The starting design is a nanobody (VHH) of 118 residues, modelled against an HPP family protein from Pyxidicoccus.

Target sequence: MQPIPQTRSIPGATPFDERPTERPAPNPCTVDEVMTRNVVTVPFDMPLQAVAELLLDCGISGAPVVDDAGRVLGLVSKTDLVRWQMDDGEDLDPRDVESGQSVEDATTAADVMTKGIVIVQAGTSLSEAAGVMARAGVHRVPVVDAAGMVVGLVTSMDFVRWVAGLP

Starting design: QVQLVQSGGGLVQAGGSLRLSCAASVRILGIRSIGWYRQAPGKQRELVADINYLGIIDYADSGKGRFTISRDNAKNTVYLQMNRLKPEDTAVYYCHAELLTVPGKDAWGQGTQVTVSS

Modelled complex:
């Protein structure tokens, strides 16, 4: 009979694995190294036709939506615009937007934006930011400072470029 | 980076009219507001008129009723129609845009001289 108890449970891991540690000062492997810094933002009350024109003219697929204070409220994308068009079926009339007569009645960025978006703090490591984006299933993430103000935007393509050694 | 290219201006007699144009680079356009400032010799640069992304226009009192700002979105161009010009309207007129970027940025045109002779 071999009644040797199998106590193969790992001796207690150090308590340090259970607590967040203070991160060292940022080094070259943070979101700050790859993010877009001159981020185009969309005011929450921008009429939807103007949002579409902005995205096309700037050559971008999406942008953070901000309140009057500059805090992030969400993201608006070309996909959000397409979804809104398919759901409502209404054509935008540029004359109504240009006249200003119907600005109060116009659909705005806040009406169509994706809310509850994922953000990251400046100084976040590339691996942590990539993990956040992957778990959330998102292709772009605003980078914010301690005050919650946008300081950058990181996209999946930024990671692709970084891995490739491209600027 | 947005470039603002101005045209128009010059010498005109009092009571005359001029139209200023300001074309924004079509390559990068994220404009919160666009319009004109002016600066007479020895004076501070002052607002003349601007228009924001909502289409709301702000006119300075000095040109109200005589100046009209308008925008052609297809050309990314803004115009200042100045009528019934007075000698005190003599100044360098600068196109100015406030951008939608973070950090916030301004763009300025090169300036155009408007001279109104009595």
């Amino acid at each position: 009979m071999q009644p040797i108890p199998q106590t193969r449970s790992i001796p207690g891991a150090t308590p340090f694995d259970e607590r967040p540690t203070e991160r060292p000062a940022p080094n070259p492997c943070t979101v700050d190294e790859v993010m877009t810094r001159n981020v185009v933002t969309v005011p929450f009350d921008m009429p939807l036709q103007a949002v579409a024109e902005l995205l096309l003219d700037c050559g971008i697929s999406g942008a953070p939506v901000v309140d009057d204070a500059g805090r992030v409220l969400g993201l608006v994308s070309k996909t959000d615009l397409v979804r809104w068009q398919m759901d409502d079926g209404e054509d935008l009339d540029p004359r109504d937007v240009e006249s200003g007569q119907s600005v109060e009645d116009a659909t705005t960025a806040a009406d169509v934006m994706t809310k509850g978006i994922v953000i990251v703090q400046a100084g976040t490591s590339l691996s942590e930011a990539a993990g956040v984006m992957a778990r959330a299933g998102v292709h772009r993430v605003p980078v914010v400072d301690a005050a919650g103000m946008v300081v950058g935007l990181v996209t999946s393509m930024d990671f692709v470029r970084w891995v490739a050694g491209l600027p | 980076q947005v470039q603002l290219v101005q045209s128009g201006g010059g010498l005109v007699q009092a009571g005359g009219s001029l139209r200023l144009s300001c074309a924004a680079s079509v390559r990068i356009l994220g404009i919160r507001s666009i319009g004109w400032y002016r600066q007479a010799p020895g004076k501070q640069r002052e607002l003349v008129a601007d228009i924001n992304y909502l289409g709301i226009i702000d006119y300075a009192d000095s040109g109200k009723g005589r100046f009209t700002i308008s925008r052609d979105n297809a050309k990314n161009t803004v115009y200042l129609q100045m009528n019934r010009l007075k000698p005190e309207d003599t100044a360098v007129y600068y196109c100015h845009a406030e951008l939608l970027t973070v950090p916030g940025k301004d763009a300025w045109g090169q300036g155009t001289q408007v001279t109104v002779s009595s």

Every structure and binding outcome here is computed rather than measured. Numbering runs sequentially along each chain, not by an antibody scheme.

All three binder loops reach the target. In CDR1, L29 rests against the target's helical D57. In CDR2, Y53 and L54 cover a target loop containing P43, D45, M46 and P47. In CDR3, L100 and V102 pair backbone to backbone with target T41 and V39, while K105 hydrogen-bonds to target N38. Framework N73 hydrogen-bonds to target E98.

Each mutant is made from the running best binder, and its mutations carry forward only if it ranks higher.

## Mutant 1

Problem: Binder V26 has no steady contact, G30 grazes target L54 and C58, and Y53 lies against target P43, D45 and M46, hydrogen-bonding to D45. Should I prioritize V26Y+G30P+Y53W?

Solution: No, predicted binding falls, and the binder has no reliable placement. Tryptophan lacks tyrosine's hydroxyl and proline may distort CDR1, so either could be responsible.

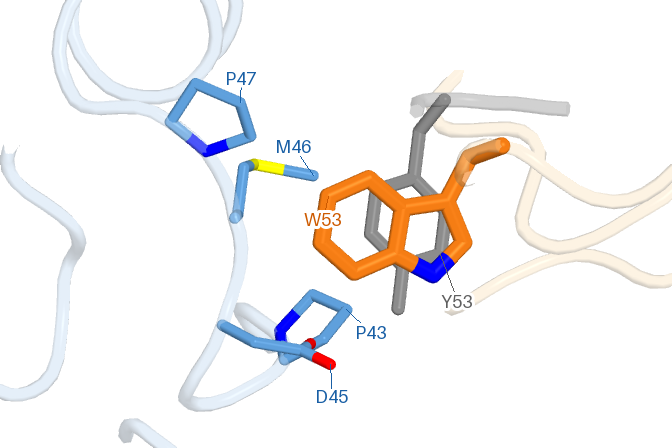
Y53W is shown with the old side chain gray, the new one orange, and target P43, D45, M46 and P47 blue. Each close-up shows one of several predicted models, with close polar atoms joined by dashes; the description keeps to bonds found in a majority of the models.

## Mutant 2

Problem: Binder G30 only brushes the target helix, while binder L54 rests on target D45 and P47. Is G30R+L54S an upgrade or a downgrade?

Solution: A predicted upgrade, and the new running best. R30 lies against target D57 and C58, forming a salt bridge with D57 and a hydrogen bond to its backbone. S54 still touches target P47. Binder L29 gains contact with target L54, and binder L100 with target M46. Arginine's long, positive side chain probably anchors CDR1 to the acidic helix.

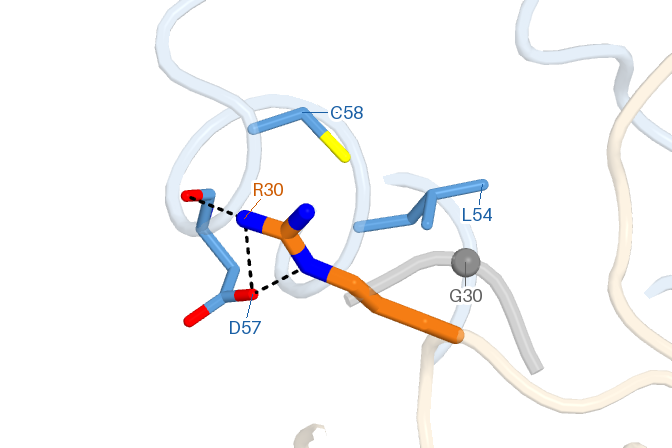
G30R is shown beside target L54, D57 and C58.

## Mutant 3

Problem: In CDR1, R27 and R30 both form salt bridges with target D57. In CDR3, T101 skims target V39 and V40. Does R27D+R30N+T101N weaken or strengthen the grip?

Solution: It greatly weakens the predicted grip, leaving no convincing complex. Removing both positive charges and placing an acid near target D57 is the likely cause.

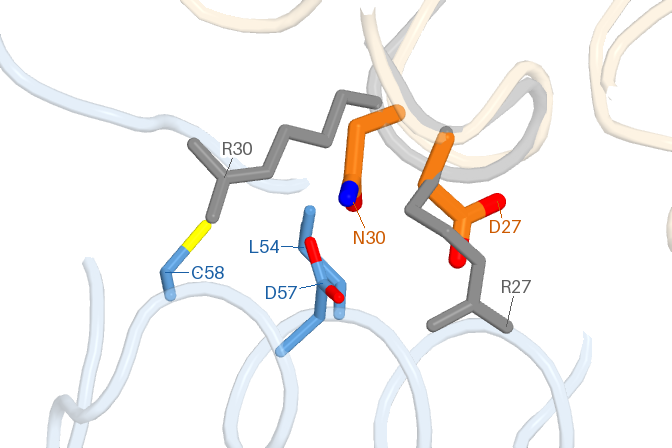
R30N and R27D are overlaid on the earlier pose, near target L54, D57 and C58.

## Mutant 4

Problem: Binder T101 hardly reaches target V39 and V40, while V102 pairs with the backbone of target V39 and touches T41. Is T101V+V102Q an improvement over the running best?

Solution: Yes, a predicted improvement, and both mutations stay. V101 settles against the two target valines, which plausibly prefer a methyl to threonine's hydroxyl. Q102 keeps the backbone pairing and extends to target G70 and V150, hydrogen-bonding to their backbones. These gains apparently outweigh a lost hydrogen bond between binder L100 and target T41, whose backbones remain paired.

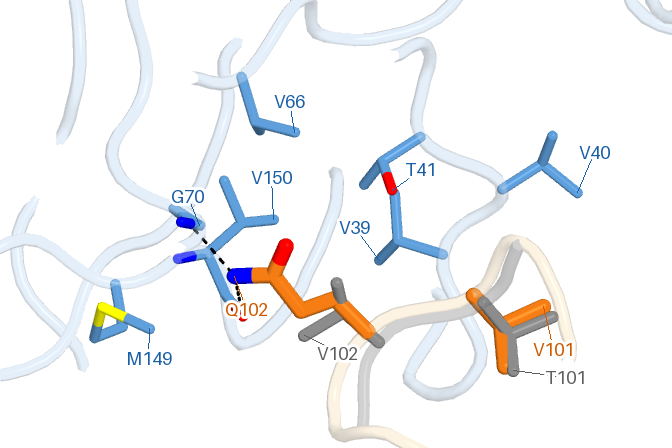
V102Q and T101V appear with target V39, V40, T41, G70 and V150.

## Mutant 5

Problem: Binder S54 grazes target D45 and P47, and Q102 bonds to the backbones of target V39, G70 and V150. Is S54T+Q102R an upgrade over the running best?

Solution: No, it is a large predicted downgrade, with no dependable binding position. Arginine may be too long for the space that glutamine's amide occupies.

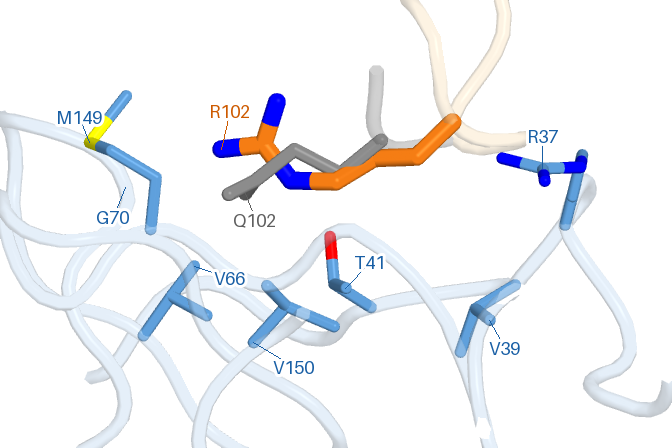
Q102R is shown among target R37, V39, T41, G70 and V150.

## Mutant 6

Problem: Binder R27 pairs with target D57, L29 lies across target E53, L54 and D57, and S54 brushes target D45 and P47. Does R27E+L29S+S54D enhance binding?

Solution: No, it sharply reduces predicted binding, and the placement becomes uncertain. Both new acids would face target aspartates and probably be repelled, while serine gives up leucine's hydrophobic surface.

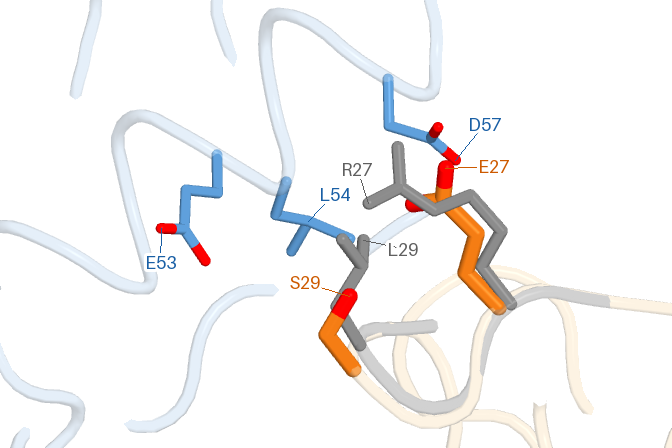
L29S and R27E are superimposed on the earlier pose, beside target E53, L54 and D57.

## Mutant 7

Problem: Binder L29 and R30 hold the target helix around D57, while L100 fits against target P43, M46 and L54. Should I prioritize L29I+R30K+L100I?

Solution: No, expected binding falls steeply, and no trustworthy arrangement emerges. Charge and hydrophobicity are preserved, which suggests that shape matters. Isoleucine branches closer to the backbone than leucine, and lysine offers fewer hydrogen bonds than arginine.

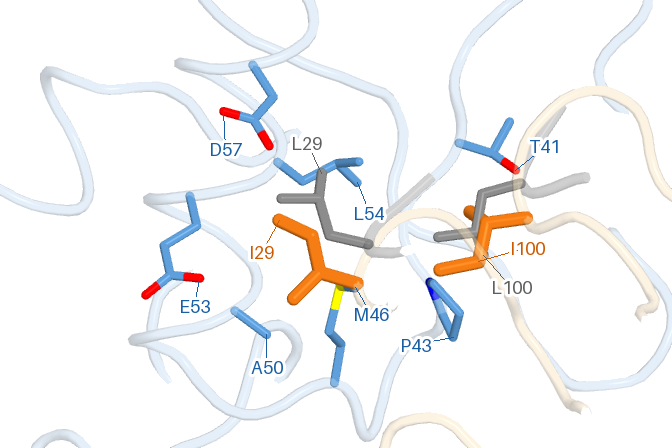
L100I and L29I appear with target T41, P43, M46, E53, L54 and D57.

## Mutant 8

Problem: Binder L29 touches the target helix, Y53 hydrogen-bonds to target D45, and Q102 reaches target G70 and V150. Is L29I+Y53L+Q102D an upgrade or a downgrade?

Solution: A large computed downgrade, with no clear docking position. Leucine cannot replace tyrosine's hydrogen bond, and aspartate is shorter than glutamine and lacks its donor group. Both losses may contribute.

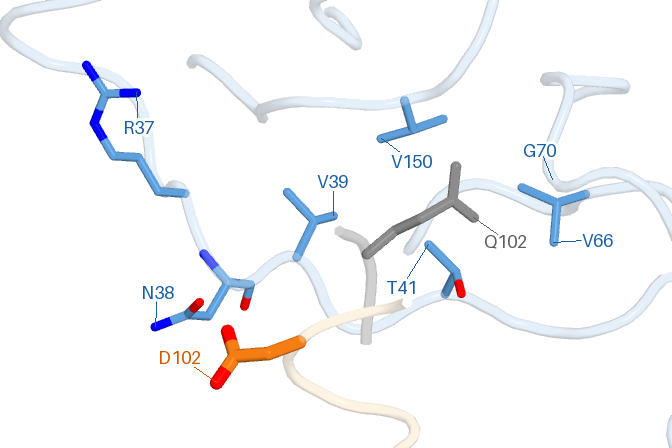
Q102D is laid onto the earlier pose, near target V39, T41, G70 and V150.

## Mutant 9

Problem: Binder R30 engages target D57 and C58, and K105 hydrogen-bonds to target N38. Does R30G+K105Y weaken or strengthen the grip?

Solution: It weakens the modelled grip considerably. G30 merely brushes target L54, binder L29 loses contact with that same leucine, and Y105 finds no steady partner. Losing polar anchors in two loops probably explains the drop.

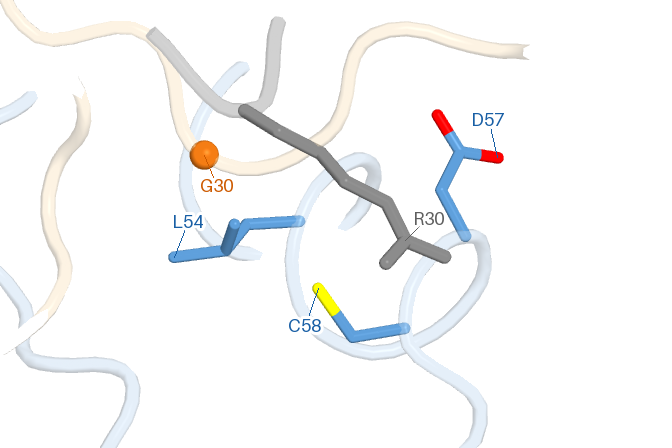
R30G is shown next to target L54, D57 and C58.

## Mutant 10

Problem: Binder I57 in CDR2 and G104 in CDR3 make no lasting contact, while K105 bonds to target N38. Is I57T+G104R+K105Q an improvement over the running best?

Solution: Yes, a computed improvement, so all three carry forward. R104 hydrogen-bonds to the backbone of target D68, Q105 retains the bond to target N38, and T57 stays off the target. The added bond may help, and position 105 apparently needs no positive charge.

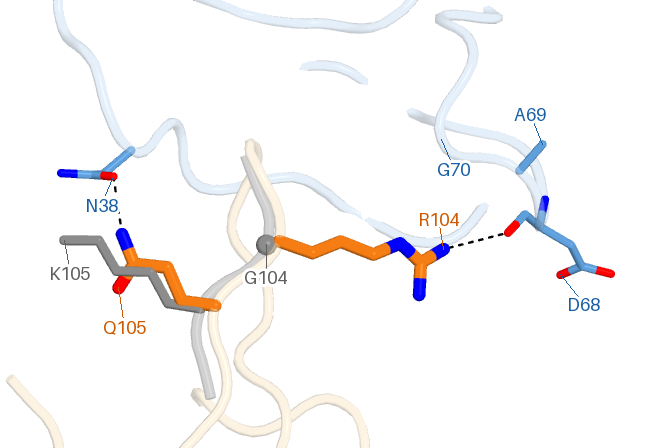
K105Q and G104R appear beside target N38, D68, A69 and G70.

## Mutant 11

Problem: In CDR1, L29 rests on target E53, L54 and D57, and R32 lightly touches target P43 and D68. Is L29E+R32E an upgrade over the running best?

Solution: No, the prediction is a steep downgrade, without a credible complex. Each glutamate would sit near a target acid, making repulsion a likely reason.

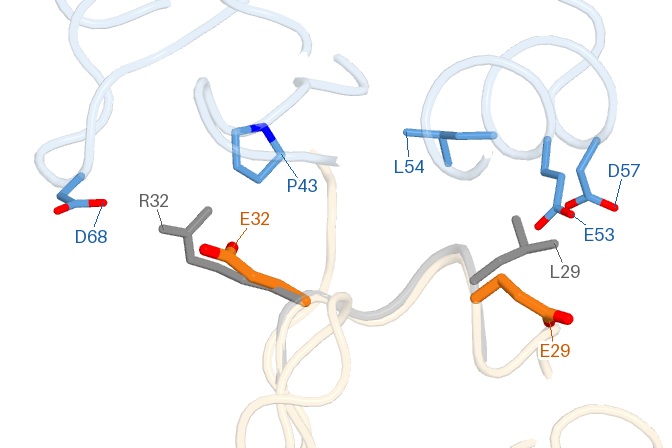
L29E and R32E are overlaid on the earlier pose, with target P43, E53, L54, D57 and D68.

## Mutant 12

Problem: Binder R30 bridges to target D57, L100 nestles against target P43, M46 and L54, and Q102 bonds to target G70 and V150. Does R30G+L100F+Q102V enhance binding?

Solution: No, predicted binding is greatly reduced, and the binder cannot be placed reliably. The two reversions remove side chains that made hydrogen bonds, so phenylalanine's own effect is unclear, though it may crowd its site.

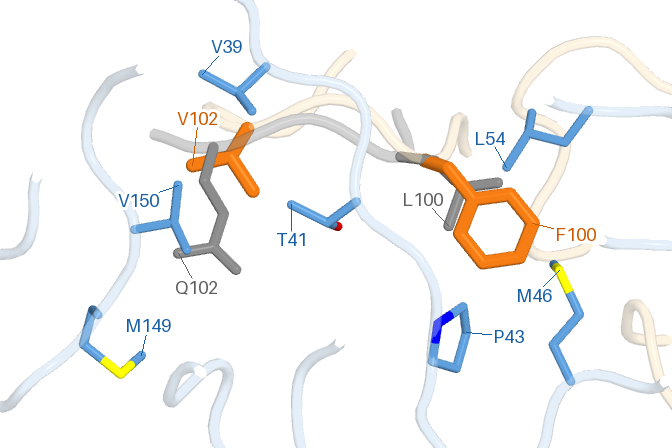
Q102V and L100F are shown with target V39, T41, P43, M46, L54 and V150.

## Mutant 13

Problem: Binder R30 engages both the charge and the backbone of target D57, while Q102's amide bonds to the backbones of target G70 and V150. Should I prioritize R30K+Q102M?

Solution: No, computed binding falls. K30 keeps the salt bridge but loses the backbone hydrogen bond. M102 keeps glutamine's packing and its pairing with target V39, but loses the amide's bonds. This suggests that hydrogen bonds to the target backbone add something beyond charge and bulk.

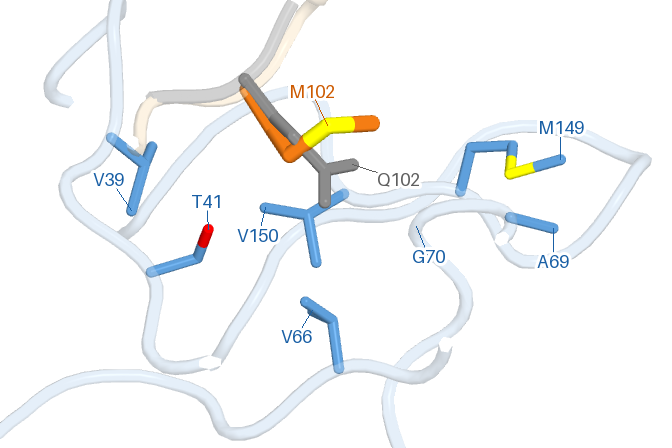
Q102M is shown among target V39, T41, G70 and V150.

## Mutant 14

Problem: Binder S54 skims target D45 and P47, while D58 in CDR2 and E98 in CDR3 have no steady target partner. Is S54L+D58N+E98V an upgrade or a downgrade?

Solution: A predicted upgrade, and it becomes the running best. The restored leucine rests on target P47, while N58 and V98 make no lasting contact. Binder V101 loses contact with target N38, and binder Q102 and R104 lose their hydrogen bonds to target V150 and D68, respectively. The contacts therefore do not readily explain the gain, though shedding two negative charges may suit this acidic site.

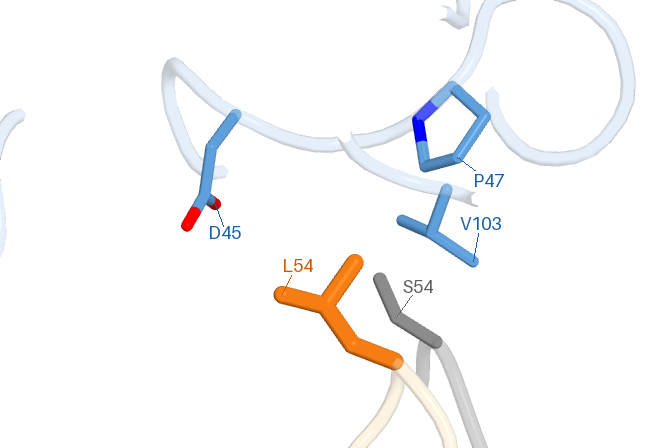
S54L appears with target D45, P47 and V103.

## Mutant 15

Problem: In CDR3, V101 sits against target V39 and V40, and P103 grazes target N38, V150 and V151. Does V101Y+P103R weaken or strengthen the grip?

Solution: It severely weakens the predicted grip, leaving the binding position unresolved. Tyrosine may be too bulky here, and removing proline may loosen the loop that presents binder Q102.

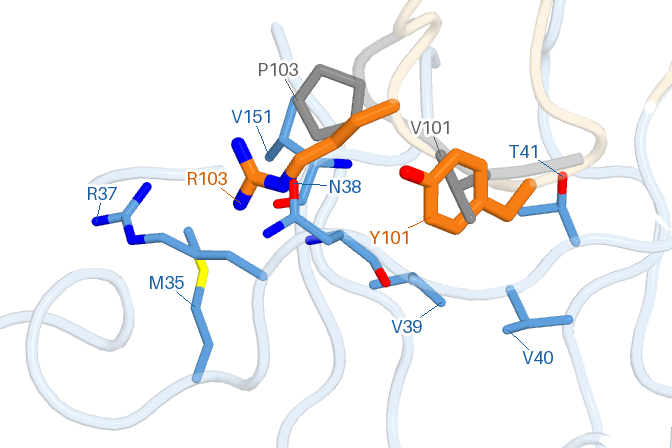
V101Y and P103R are superimposed on the earlier pose, near target R37, N38, V39, V40 and V151.

## What the target wants

The best design overall is mutant 14, which carries G30R+I57T+D58N+E98V+T101V+V102Q+G104R+K105Q. Its predicted binding is far better than the start's, and its interface is modelled with confidence.

Final design: QVQLVQSGGGLVQAGGSLRLSCAASVRILRIRSIGWYRQAPGKQRELVADINYLGITNYADSGKGRFTISRDNAKNTVYLQMNRLKPEDTAVYYCHAVLLVQPRQDAWGQGTQVTVSS

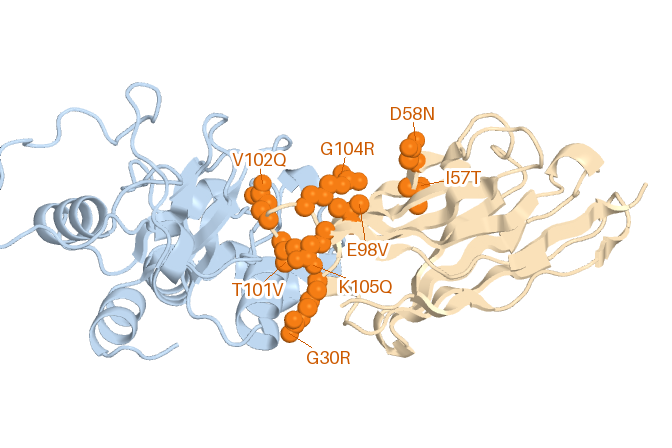
The final complex shows the target in pale blue, the binder in pale orange, and side chains that differ from the start as orange spheres.

Because the mutations came in groups, preferences at single positions are inferences. In CDR1, the predictions favor arginines at 27 and 30 around target D57, leucine at 29 against the helix, and R32, which forms a salt bridge with target D68 in the final model. In CDR2, they favor tyrosine at 53 to cover the target loop and bond to D45. Binder position 54 accommodates leucine or serine beside target P47.

In CDR3, the predictions favor backbone pairing with target V39 and T41, supported by leucine at 100 and a compact hydrophobic valine at 101. Glutamine at 102 reaches the backbone of target G70, and a flexible polar side chain at 105 meets target N38.

The predictions argue against acids facing target D45, E53, D57 or D68, against giving up the hydrogen bonds of binder R30 and Q102, and, less certainly, against bulky aromatics at binder positions 100 and 101.